Target, a lysozyme from Bacteroidota: MKTSQKGINLILSFEGFSSKPYLDSAKIPTIGYGNTYYPGGKKVTMTDPAISKEKGAELFSSVLPTYEKIVYNKIKVGLTQNQFDALVSHTYNTGGSDGLFSLVNKKAGESEIRNWFTTKYITAGGKTLNGLIRRRKAEADMFFSK

Starting nanobody, numbered sequentially along the chain: EVQLVESGGGLVQPGGSLTLSCAASGFTFSMFNMAWYRQAPGKKRELVAGISTLGIAVYMDSVKGRFTISRDNAKNSVYLQMNSLRAEDTAVYYCAAVTPGPRDRSDYWGQGTLVTVSS

Backbone model:
């Protein structure tokens, strides 16, 4: 299963875009929607030229299959497209949550899964971030949509 | 759920060496840039070293040539080899996992391990 355009749009709406190289909090050169390397494995450097949003979306798409594979390997039940997209968005941001995957695999109720989305993985540097709260709510809403 | 557990801290004399380890669980470790930070008493937390998912390392200037960061994705671990330790290296050392993107990051932090360098 592949991430739909709706799912891609959700992820990109929360990742932010940088046309120029920047250093992440680990001081790793990064560009676009969070790429630290280009297709073919060449690393991002602080002297690389600026890129367009279109090029940034292409770079994002080149790494997206890695995160789709994580969801595919961890989820043992059938998923709707919206559920898959929500889990890929969450996995891209968090690296994957074994707790969330376990709840999905045992077909836990909607209230329990929503509580996981909205109360876990909402901090950075020990501080709750409103942007992560908004993202988790949007991911939960997509998971349970139609 | 997510755990980052540091170990290897302790008391050491100037010029000595220590190896810090950080064991990760509860997330897909290979997808994260990893970092060591430190915080001395009364000072702000500062980056010591970072390592990309491809193993590319960066260091703050004061530790270059003395410290080496490495990662082992098969063991979900990141390491900091600290050589030629100085009194100014005394701090609590924290392991961190960094998500991509210029906004709204979900970072993971360990509890820290104390390194004391004194004669």
């Amino acid at each position: 299963m592949k991430t739909s355009q709706k799912g891609i749009n959700l992820i990109l709406s929360f990742e932010g875009f940088s046309s120029k190289p920047y250093l992440d909090s680990a001081k790793i050169p990064t560009i676009g929607y969070g790429n630290t390397y280009y297709p073919g494995g060449k690393k991002v450097t602080m002297t690389d030229p600026a890129i367009s949003k279109e090029k940034g979306a292409e770079l994002f798409s080149s790494v997206l299959p890695t995160y789709e594979k994580i969801v595919y390997n961890k989820i043992k039940v059938g998923l709707t497209q919206n559920q898959f997209d929500a889990l890929v968005s969450h996995t891209y941001n968090t690296g994957g949550s074994d707790g969330l995957f376990s709840l999905v695999n045992k077909k836990a109720g909607e209230s329990e899964i929503r509580n996981w989305f909205t109360t876990k993985y909402i901090t950075a540097g020990g501080k709750t971030l409103n942007g992560l709260i908004r993202r988790r709510k949007a991911e939960a809403d997509m998971f349970f949509s139609k | 759920e997510v755990q980052l557990v540091e170990s290897g801290g302790g008391l050491v004399q100037p010029g000595g060496s220590l190896t810090l380890s950080c064991a990760a669980s509860g997330f897909t470790f290979s997808m994260f840039n990893m970092a060591w930070y430190r915080q001395a008493p009364g000072k702000k937390r500062e980056l010591v070293a970072g390592i990309s998912t491809l193993g590319i390392a960066v260091y703050m200037d004061s530790v270059k040539g003395r410290f080496t960061i490495s990662r082992d994705n098969a063991k979900n671990s990141v390491y900091l080899q600290m050589n030629s330790l100085r009194a100014e290296d005394t701090a609590v050392y924290y392991c961190a996992a960094v998500t991509p993107g210029p906004r709204d990051r979900s970072d993971y932090w360990g509890q820290g391990t104390l390194v004391t360098v004194s004669s």

Every structure and every effect on binding described here is a computed prediction, not a measurement.

## Pro102Arg

Problem: How does Pro102Arg, in CDR3, alter the way the binder recognises the target?

Solution: Predicted recognition is essentially unchanged. Arginine keeps proline's contacts with target Gly16 and Tyr22, reaches Phe17 and Ser18, and hydrogen-bonds through its backbone to target Glu15. The wider footprint brings no clear benefit, so the starting design remains the running best.

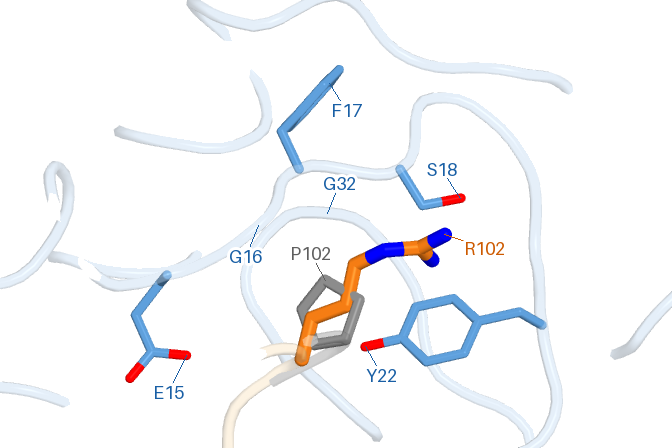
Pro102Arg, with the old side chain in gray, the new one in orange, and target residues including Glu15, Ser18 and Tyr22 in blue. Only one of the repeated predictions is pictured each time, with dashes for its possible hydrogen bonds; the text counts only contacts that most of the models share.

## Gly101Trp

Problem: Should the Gly101Trp variant bind worse than the running best?

Solution: Yes, it is expected to bind worse. This CDR3 glycine only grazes target Tyr22 and Gly34, and with tryptophan the binder cannot be placed reliably. The loop may need glycine's small size or backbone freedom here.

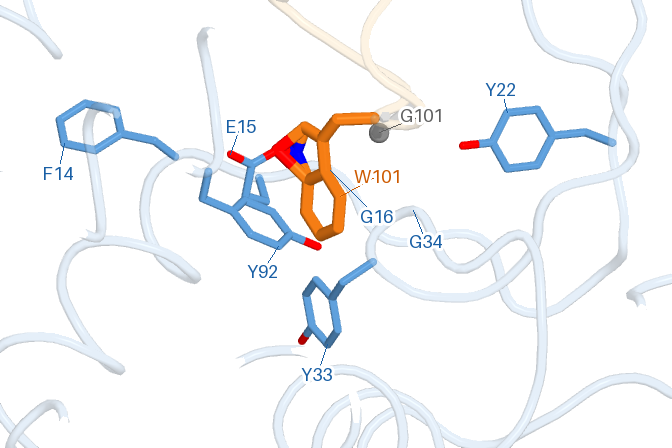
Gly101Trp with target Glu15, Tyr22, Gly34 and Tyr92.

## Thr99Arg and Pro102Arg

Problem: Is Thr99Arg together with Pro102Arg a gain or a loss for binding?

Solution: Seemingly a gain, as modelled. In CDR3, Arg99 settles against target Asn93, which threonine hardly reaches. Arg102 lies against target Ser18 and Tyr22, with a backbone hydrogen bond to the latter, while binder Ala35 eases away from target Ala26. Since Pro102Arg alone makes little difference, the longer side chain at 99 probably supplies the gain, alone or with Arg102. Both enter the running best.

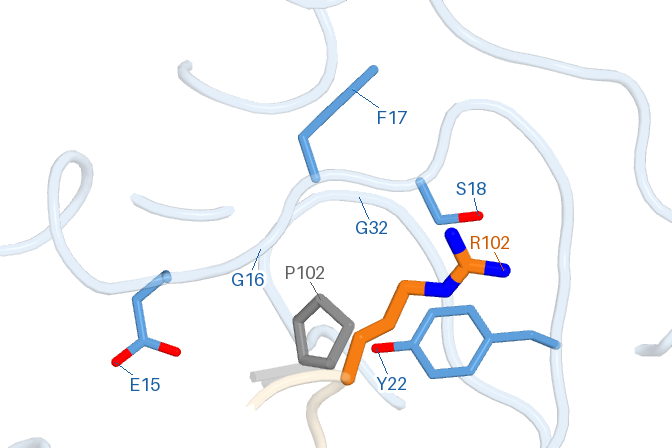
Pro102Arg with target Gly16, Ser18 and Tyr22.

## Leu54Lys and Arg103Gln

Problem: Is Leu54Lys with Arg103Gln an upgrade over the running best?

Solution: No, it is a predicted sideways move. In CDR2, Lys54 preserves leucine's contact with target Tyr37 and adds a backbone hydrogen bond to it. In CDR3, Gln103 retains target Glu15 and Gly16 and picks up Phe14. Each replacement seems to cover its predecessor's role, and neither is kept.

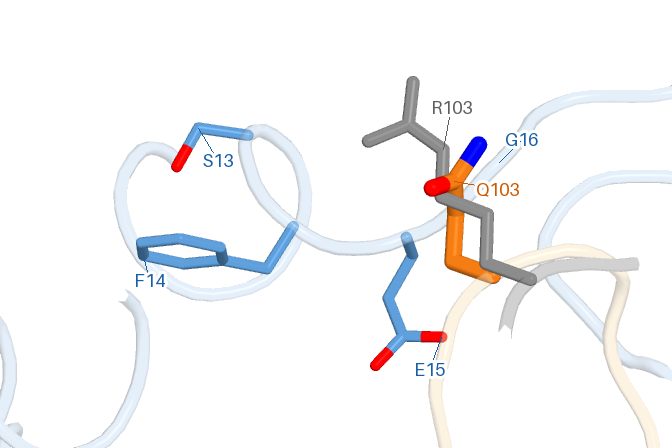
Arg103Gln with target Phe14, Glu15 and Gly16.

## Gly50Leu and Thr53Asn

Problem: Relative to the running best, does Gly50Leu with Thr53Asn make a tighter or a looser binder?

Solution: Looser, by prediction. Both original CDR2 residues touch the target only lightly. Leu50 now presses on target Ser25 and Ala26, while Asn53 finds no lasting partner. The binder shifts, losing the hydrogen bonds from its Asn33 to target Asp24 and from its framework Tyr37 to the target Ser25 backbone. Leucine's bulk may be responsible, though it is not tested alone.

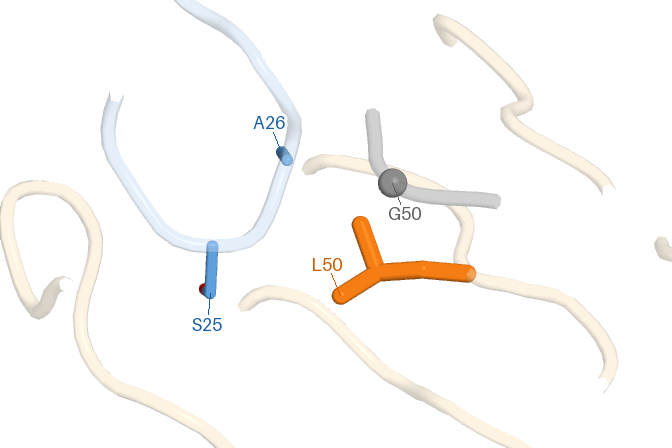
Gly50Leu with target Ser25 and Ala26.

## Met31Asn and Arg102Met

Problem: How do Met31Asn and Arg102Met alter recognition of the target?

Solution: Modelled recognition worsens. In CDR1, Asn31 still meets target Tyr67 but gives up Thr66. Met102 loses arginine's hold on target Ser18 and Tyr22, and binder Asp104 trades contact with target Leu129 for a backbone hydrogen bond to Asn93. A polar amide may suit the Tyr67 surface poorly, or the loosened CDR3 may be the cause.

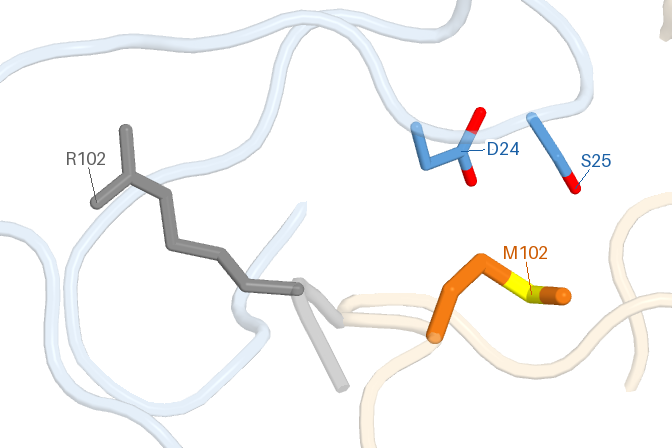
Arg102Met with target Asp24 and Ser25, the old binder laid onto the new pose.

## Ala35Lys and Gly101Asp

Problem: Should we expect Ala35Lys with Gly101Asp to bind worse than the running best?

Solution: Yes, predicted binding is far worse. Binder Ala35 sits just within reach of target Ala26, and Gly101 skims target Tyr22, Asp24, Thr30 and Gly34. The variant yields no trustworthy pose, so there are no new contacts to read. Larger, charged side chains plausibly fit badly at one or both sites, and aspartate could also repel target Asp24.

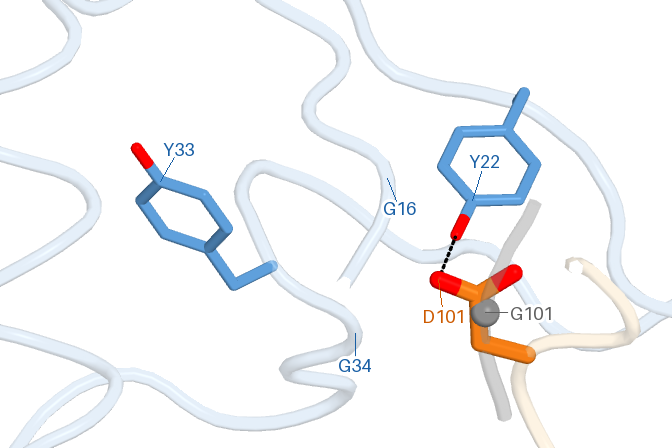
Gly101Asp with target Gly16, Tyr22, Tyr33 and Gly34.

## Met31Val

Problem: In your view, is Met31Val a gain or a loss for binding?

Solution: The prediction points to a gain. Valine keeps the contact with target Tyr67 and drops Thr66, while binder Arg102 gains a hydrogen bond to the target Phe17 backbone. A compact nonpolar side chain may sit against this helix at less cost in flexibility than methionine, although the local contacts alone do not explain the result. Val31 joins the running best.

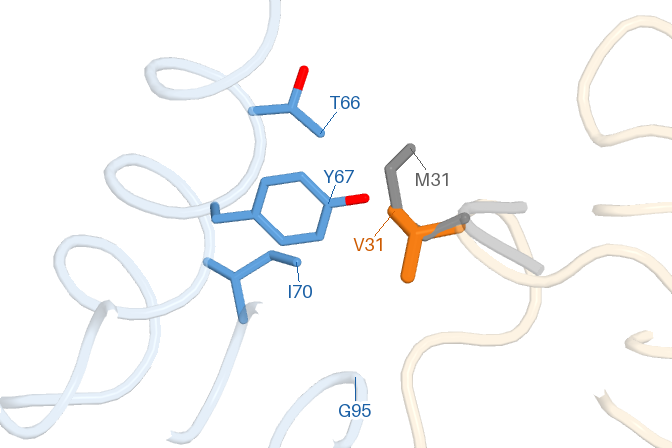
Met31Val with target Thr66, Tyr67 and Ile70.

## Phe27Ile and Asp104Gly

Problem: Is Phe27Ile with Asp104Gly an upgrade for binding?

Solution: No, the computed result is a sideways move. In CDR1, position 27 exchanges faint contacts with target Thr94 to Gly96 for a faint one with Asp98. In CDR3, Gly104 leaves target Leu129 and Leu132 and makes a backbone hydrogen bond to Asn93. Binder Val31 gains target Ile70, but binder Thr28 loses a hydrogen bond to target Gly95. The changes may cancel, and neither substitution is kept.

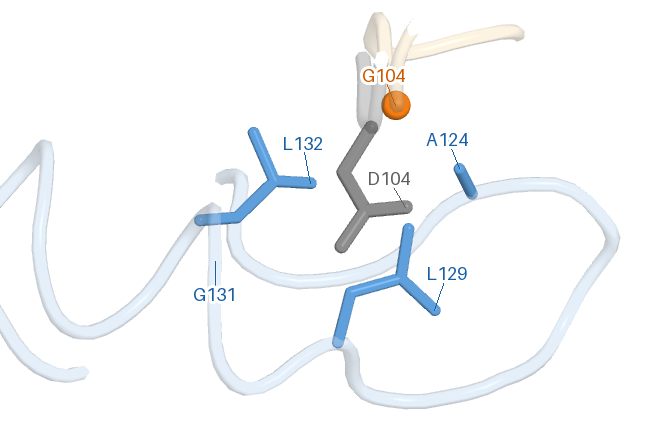
Asp104Gly with target Ala124, Leu129 and Leu132.

## Tyr108Met

Problem: Is the Tyr108Met variant tighter or looser than the running best?

Solution: It is predicted to be looser. At the end of CDR3, tyrosine hydrogen-bonds to the target Thr94 backbone and rests against Tyr121. Methionine has neither hydroxyl nor ring and holds no stable contact. Binder Arg99 also loses hydrogen bonds to target Tyr67 and Tyr92, suggesting that Tyr108 helps position the loop.

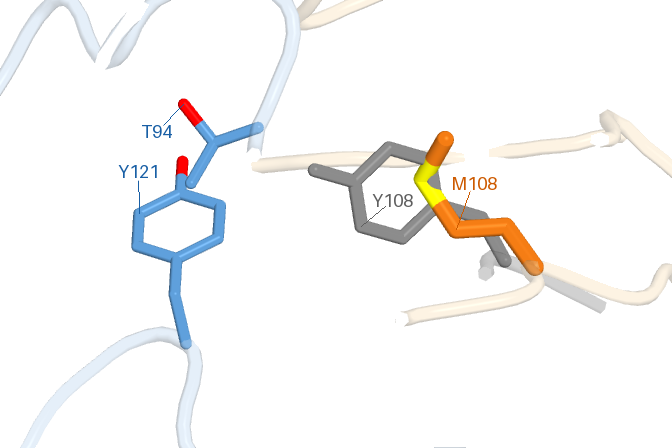
Tyr108Met with target Thr94 and Tyr121.

## Ile56Ser

Problem: What does Ile56Ser do to recognition of the target?

Solution: Predicted recognition improves. This CDR2 isoleucine leans on target Lys43, whereas serine hydrogen-bonds to it. A small polar group probably suits the lysine's charged surroundings better than a hydrocarbon does. CDR3 adjusts too: binder Ser106 gains a hydrogen bond to target Asn93, while Arg102 loses its bond to target Phe17 and Arg103 its contact with target Glu15. Ser56 is carried forward.

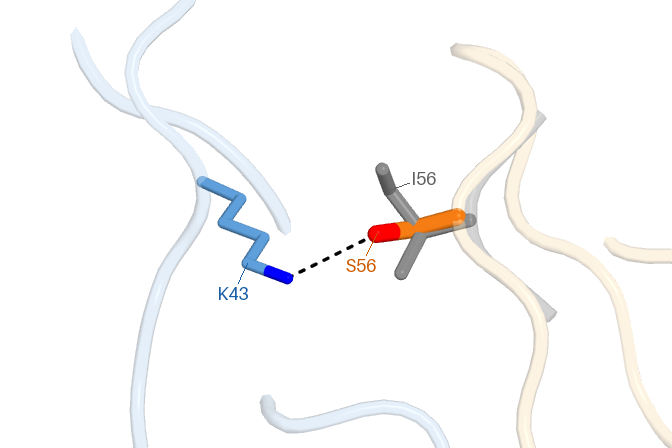
Ile56Ser with target Lys43.

## Ser106Asn

Problem: Should Ser106Asn bind the target worse than the running best?

Solution: No, it is expected to bind about the same. This CDR3 position gives up hydrogen bonds to target Asn93 and Arg136 for contact with Tyr121, and the backbone of binder Arg102 bonds to target Tyr22. Serine's bonds therefore look replaceable. The running best stands.

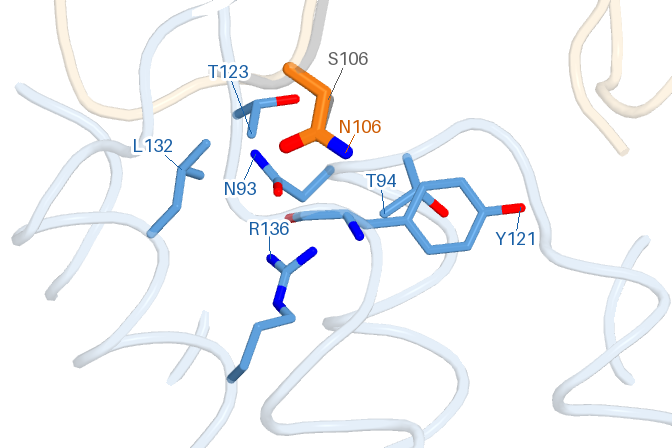
Ser106Asn with target Asn93, Tyr121 and Arg136.

## Thr53Met and Ser106Val

Problem: Would you call Thr53Met with Ser106Val a gain or a loss?

Solution: A large predicted gain. Met53 lies against target Tyr37, which threonine scarcely reaches, and methionine's flexible, sulfur-bearing chain generally pairs well with aromatic rings. Val106 forfeits the hydrogen bonds to target Asn93 and Arg136 and only brushes Ser25 and Ala124.

The pose shifts as well. The backbone of binder Gly26 now bonds to target Tyr121, binder Phe27 meets target Gly95, and binder Val98 meets target Ser25, while binder Arg99 leaves target Tyr67. The benefit may come from this reseating, and neither substitution can be credited alone. Both join the running best.

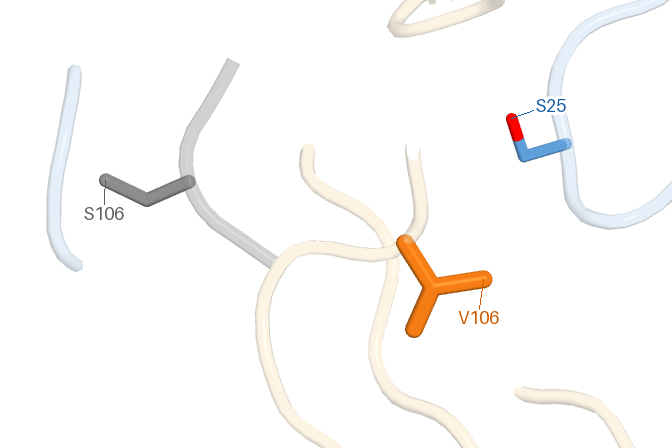
Ser106Val with target Ser25, the old binder laid onto the new pose.

## Ser52Phe and Arg103His

Problem: Is Ser52Phe with Arg103His an upgrade over the running best?

Solution: No, it is a steep predicted downgrade. In CDR2, Ser52 touches only target Ile28, whereas phenylalanine also reaches Thr36, Tyr37 and Lys43. Meanwhile binder Leu54 loses target Tyr37. His103 keeps arginine's contact with target Tyr22, so crowding at 52 is a plausible cause, though not an isolated one. Touching more of the target need not mean fitting it better.

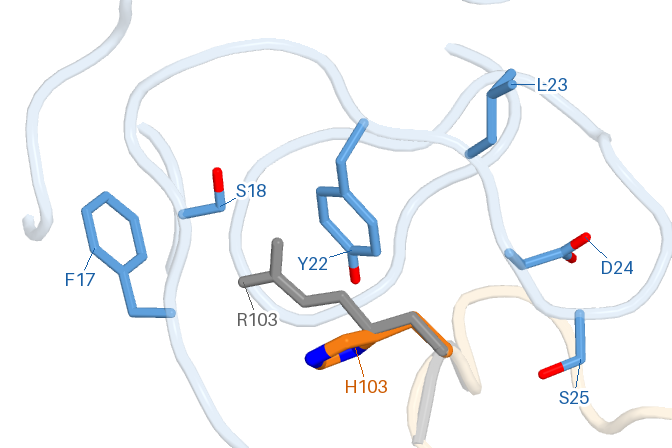
Arg103His with target Ser18, Tyr22 and Ser25.

## Phe27Tyr

Problem: Does Phe27Tyr give a tighter or a looser binder?

Solution: Neither; predicted affinity roughly matches the running best. Both rings rest on target Gly95, and the added hydroxyl gains no partner, which probably explains the tie. Phe27 stays.

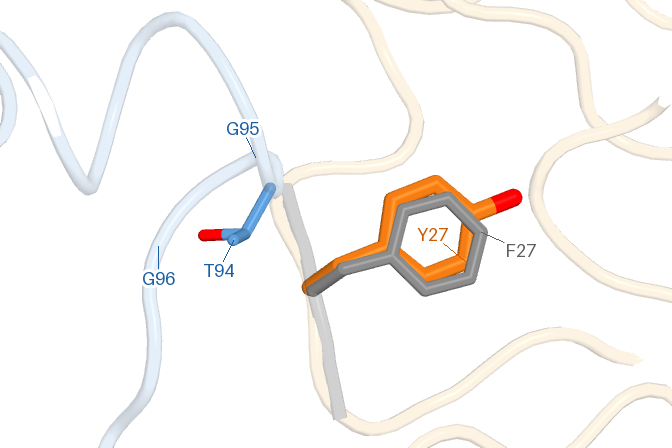
Phe27Tyr with target Thr94, Gly95 and Gly96.

## Phe27Gln and Leu54Val

Problem: How do Phe27Gln and Leu54Val change the way the binder recognises the target?

Solution: Computed recognition worsens. Gln27 leaves target Gly95 to hydrogen-bond with Tyr121 and the Gly96 backbone, and the shorter Val54 loses target Tyr37. Binder Val2 and Gly26 also lose target Tyr121, although binder Glu1 gains it, and binder Phe32 loses target Thr94. The new polar bonds apparently fail to repay the lost packing, but either substitution could be responsible.

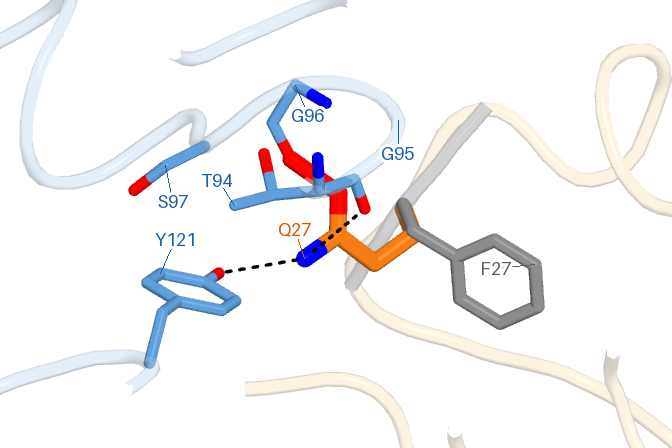
Phe27Gln with target Gly95, Gly96 and Tyr121.

## Phe27Trp and Ser56Asp

Problem: Should Phe27Trp with Ser56Asp bind worse than the running best?

Solution: No, predicted binding is about the same. Tryptophan maintains the contact with target Gly95. Asp56 loses serine's hydrogen bond and only grazes target Ile28 and Lys43, forming no salt bridge despite the opposite charges. Unless the substitutions offset each other, polarity at 56 may matter more than that particular bond. Neither is kept.

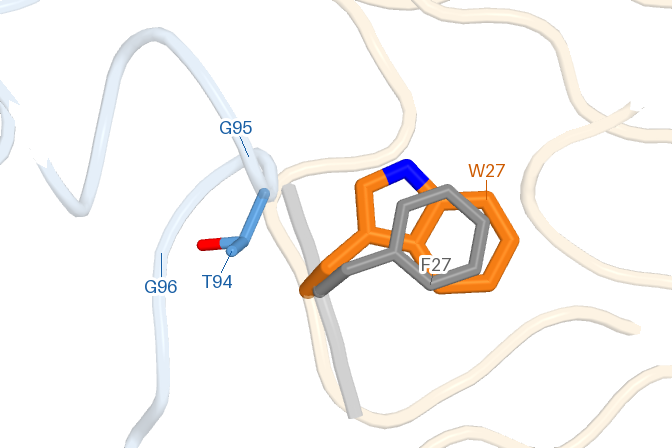
Phe27Trp with target Thr94, Gly95 and Gly96.

## What this target wants

The overall best design carries Met31Val, Thr53Met, Ile56Ser, Thr99Arg, Pro102Arg and Ser106Val, and is predicted to bind far better than the start.

Its sequence: EVQLVESGGGLVQPGGSLTLSCAASGFTFSVFNMAWYRQAPGKKRELVAGISMLGSAVYMDSVKGRFTISRDNAKNSVYLQMNSLRAEDTAVYYCAAVRPGRRDRVDYWGQGTLVTVSS

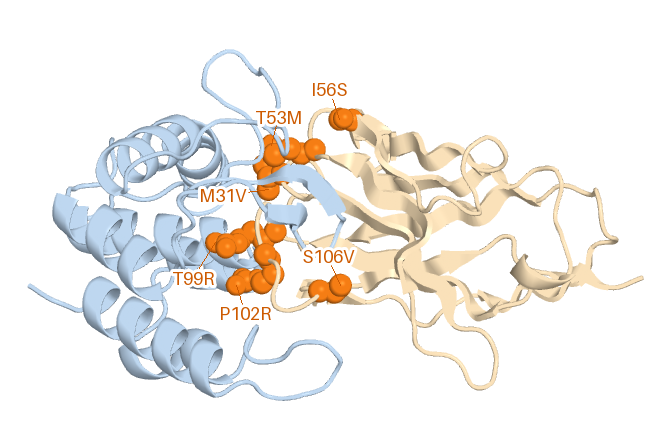
The final complex, with the target in pale blue, the binder in pale orange, and side chains that differ from the start as orange spheres.

Around target Thr94, Gly95 and Tyr121, the predictions favor keeping the hydrogen bonds from binder Thr28 and Tyr108 to the target backbone, supported by Phe32. In the final pose, phenylalanine, tyrosine and tryptophan all seem to serve at binder position 27. Nonpolar side chains suit two other target tyrosines: compact Val31 against Tyr67, and Met53 and Leu54 against Tyr37, though Met53 is tested only alongside Val106. Beside target Lys43, a small polar residue is favored at 56.

In CDR3, the predictions favor Arg99, which ends up forming a salt bridge with target Glu15 and a hydrogen bond to Tyr92, despite the like charge of target Arg135 nearby. The target stretch from Tyr22 to Ile28 is held by binder Asn33, framework Tyr37 and Leu47, and the backbones of Gly101 and Arg102.

The predictions argue against removing Tyr108, and against trading nonpolar packing at 27, 31 and 54 for amides or a side chain that falls short of the target. They also argue against bulk at Gly101 and, on the evidence of paired substitutions, at Ala35, Gly50 and Ser52, where small residues appear to let the binder sit close.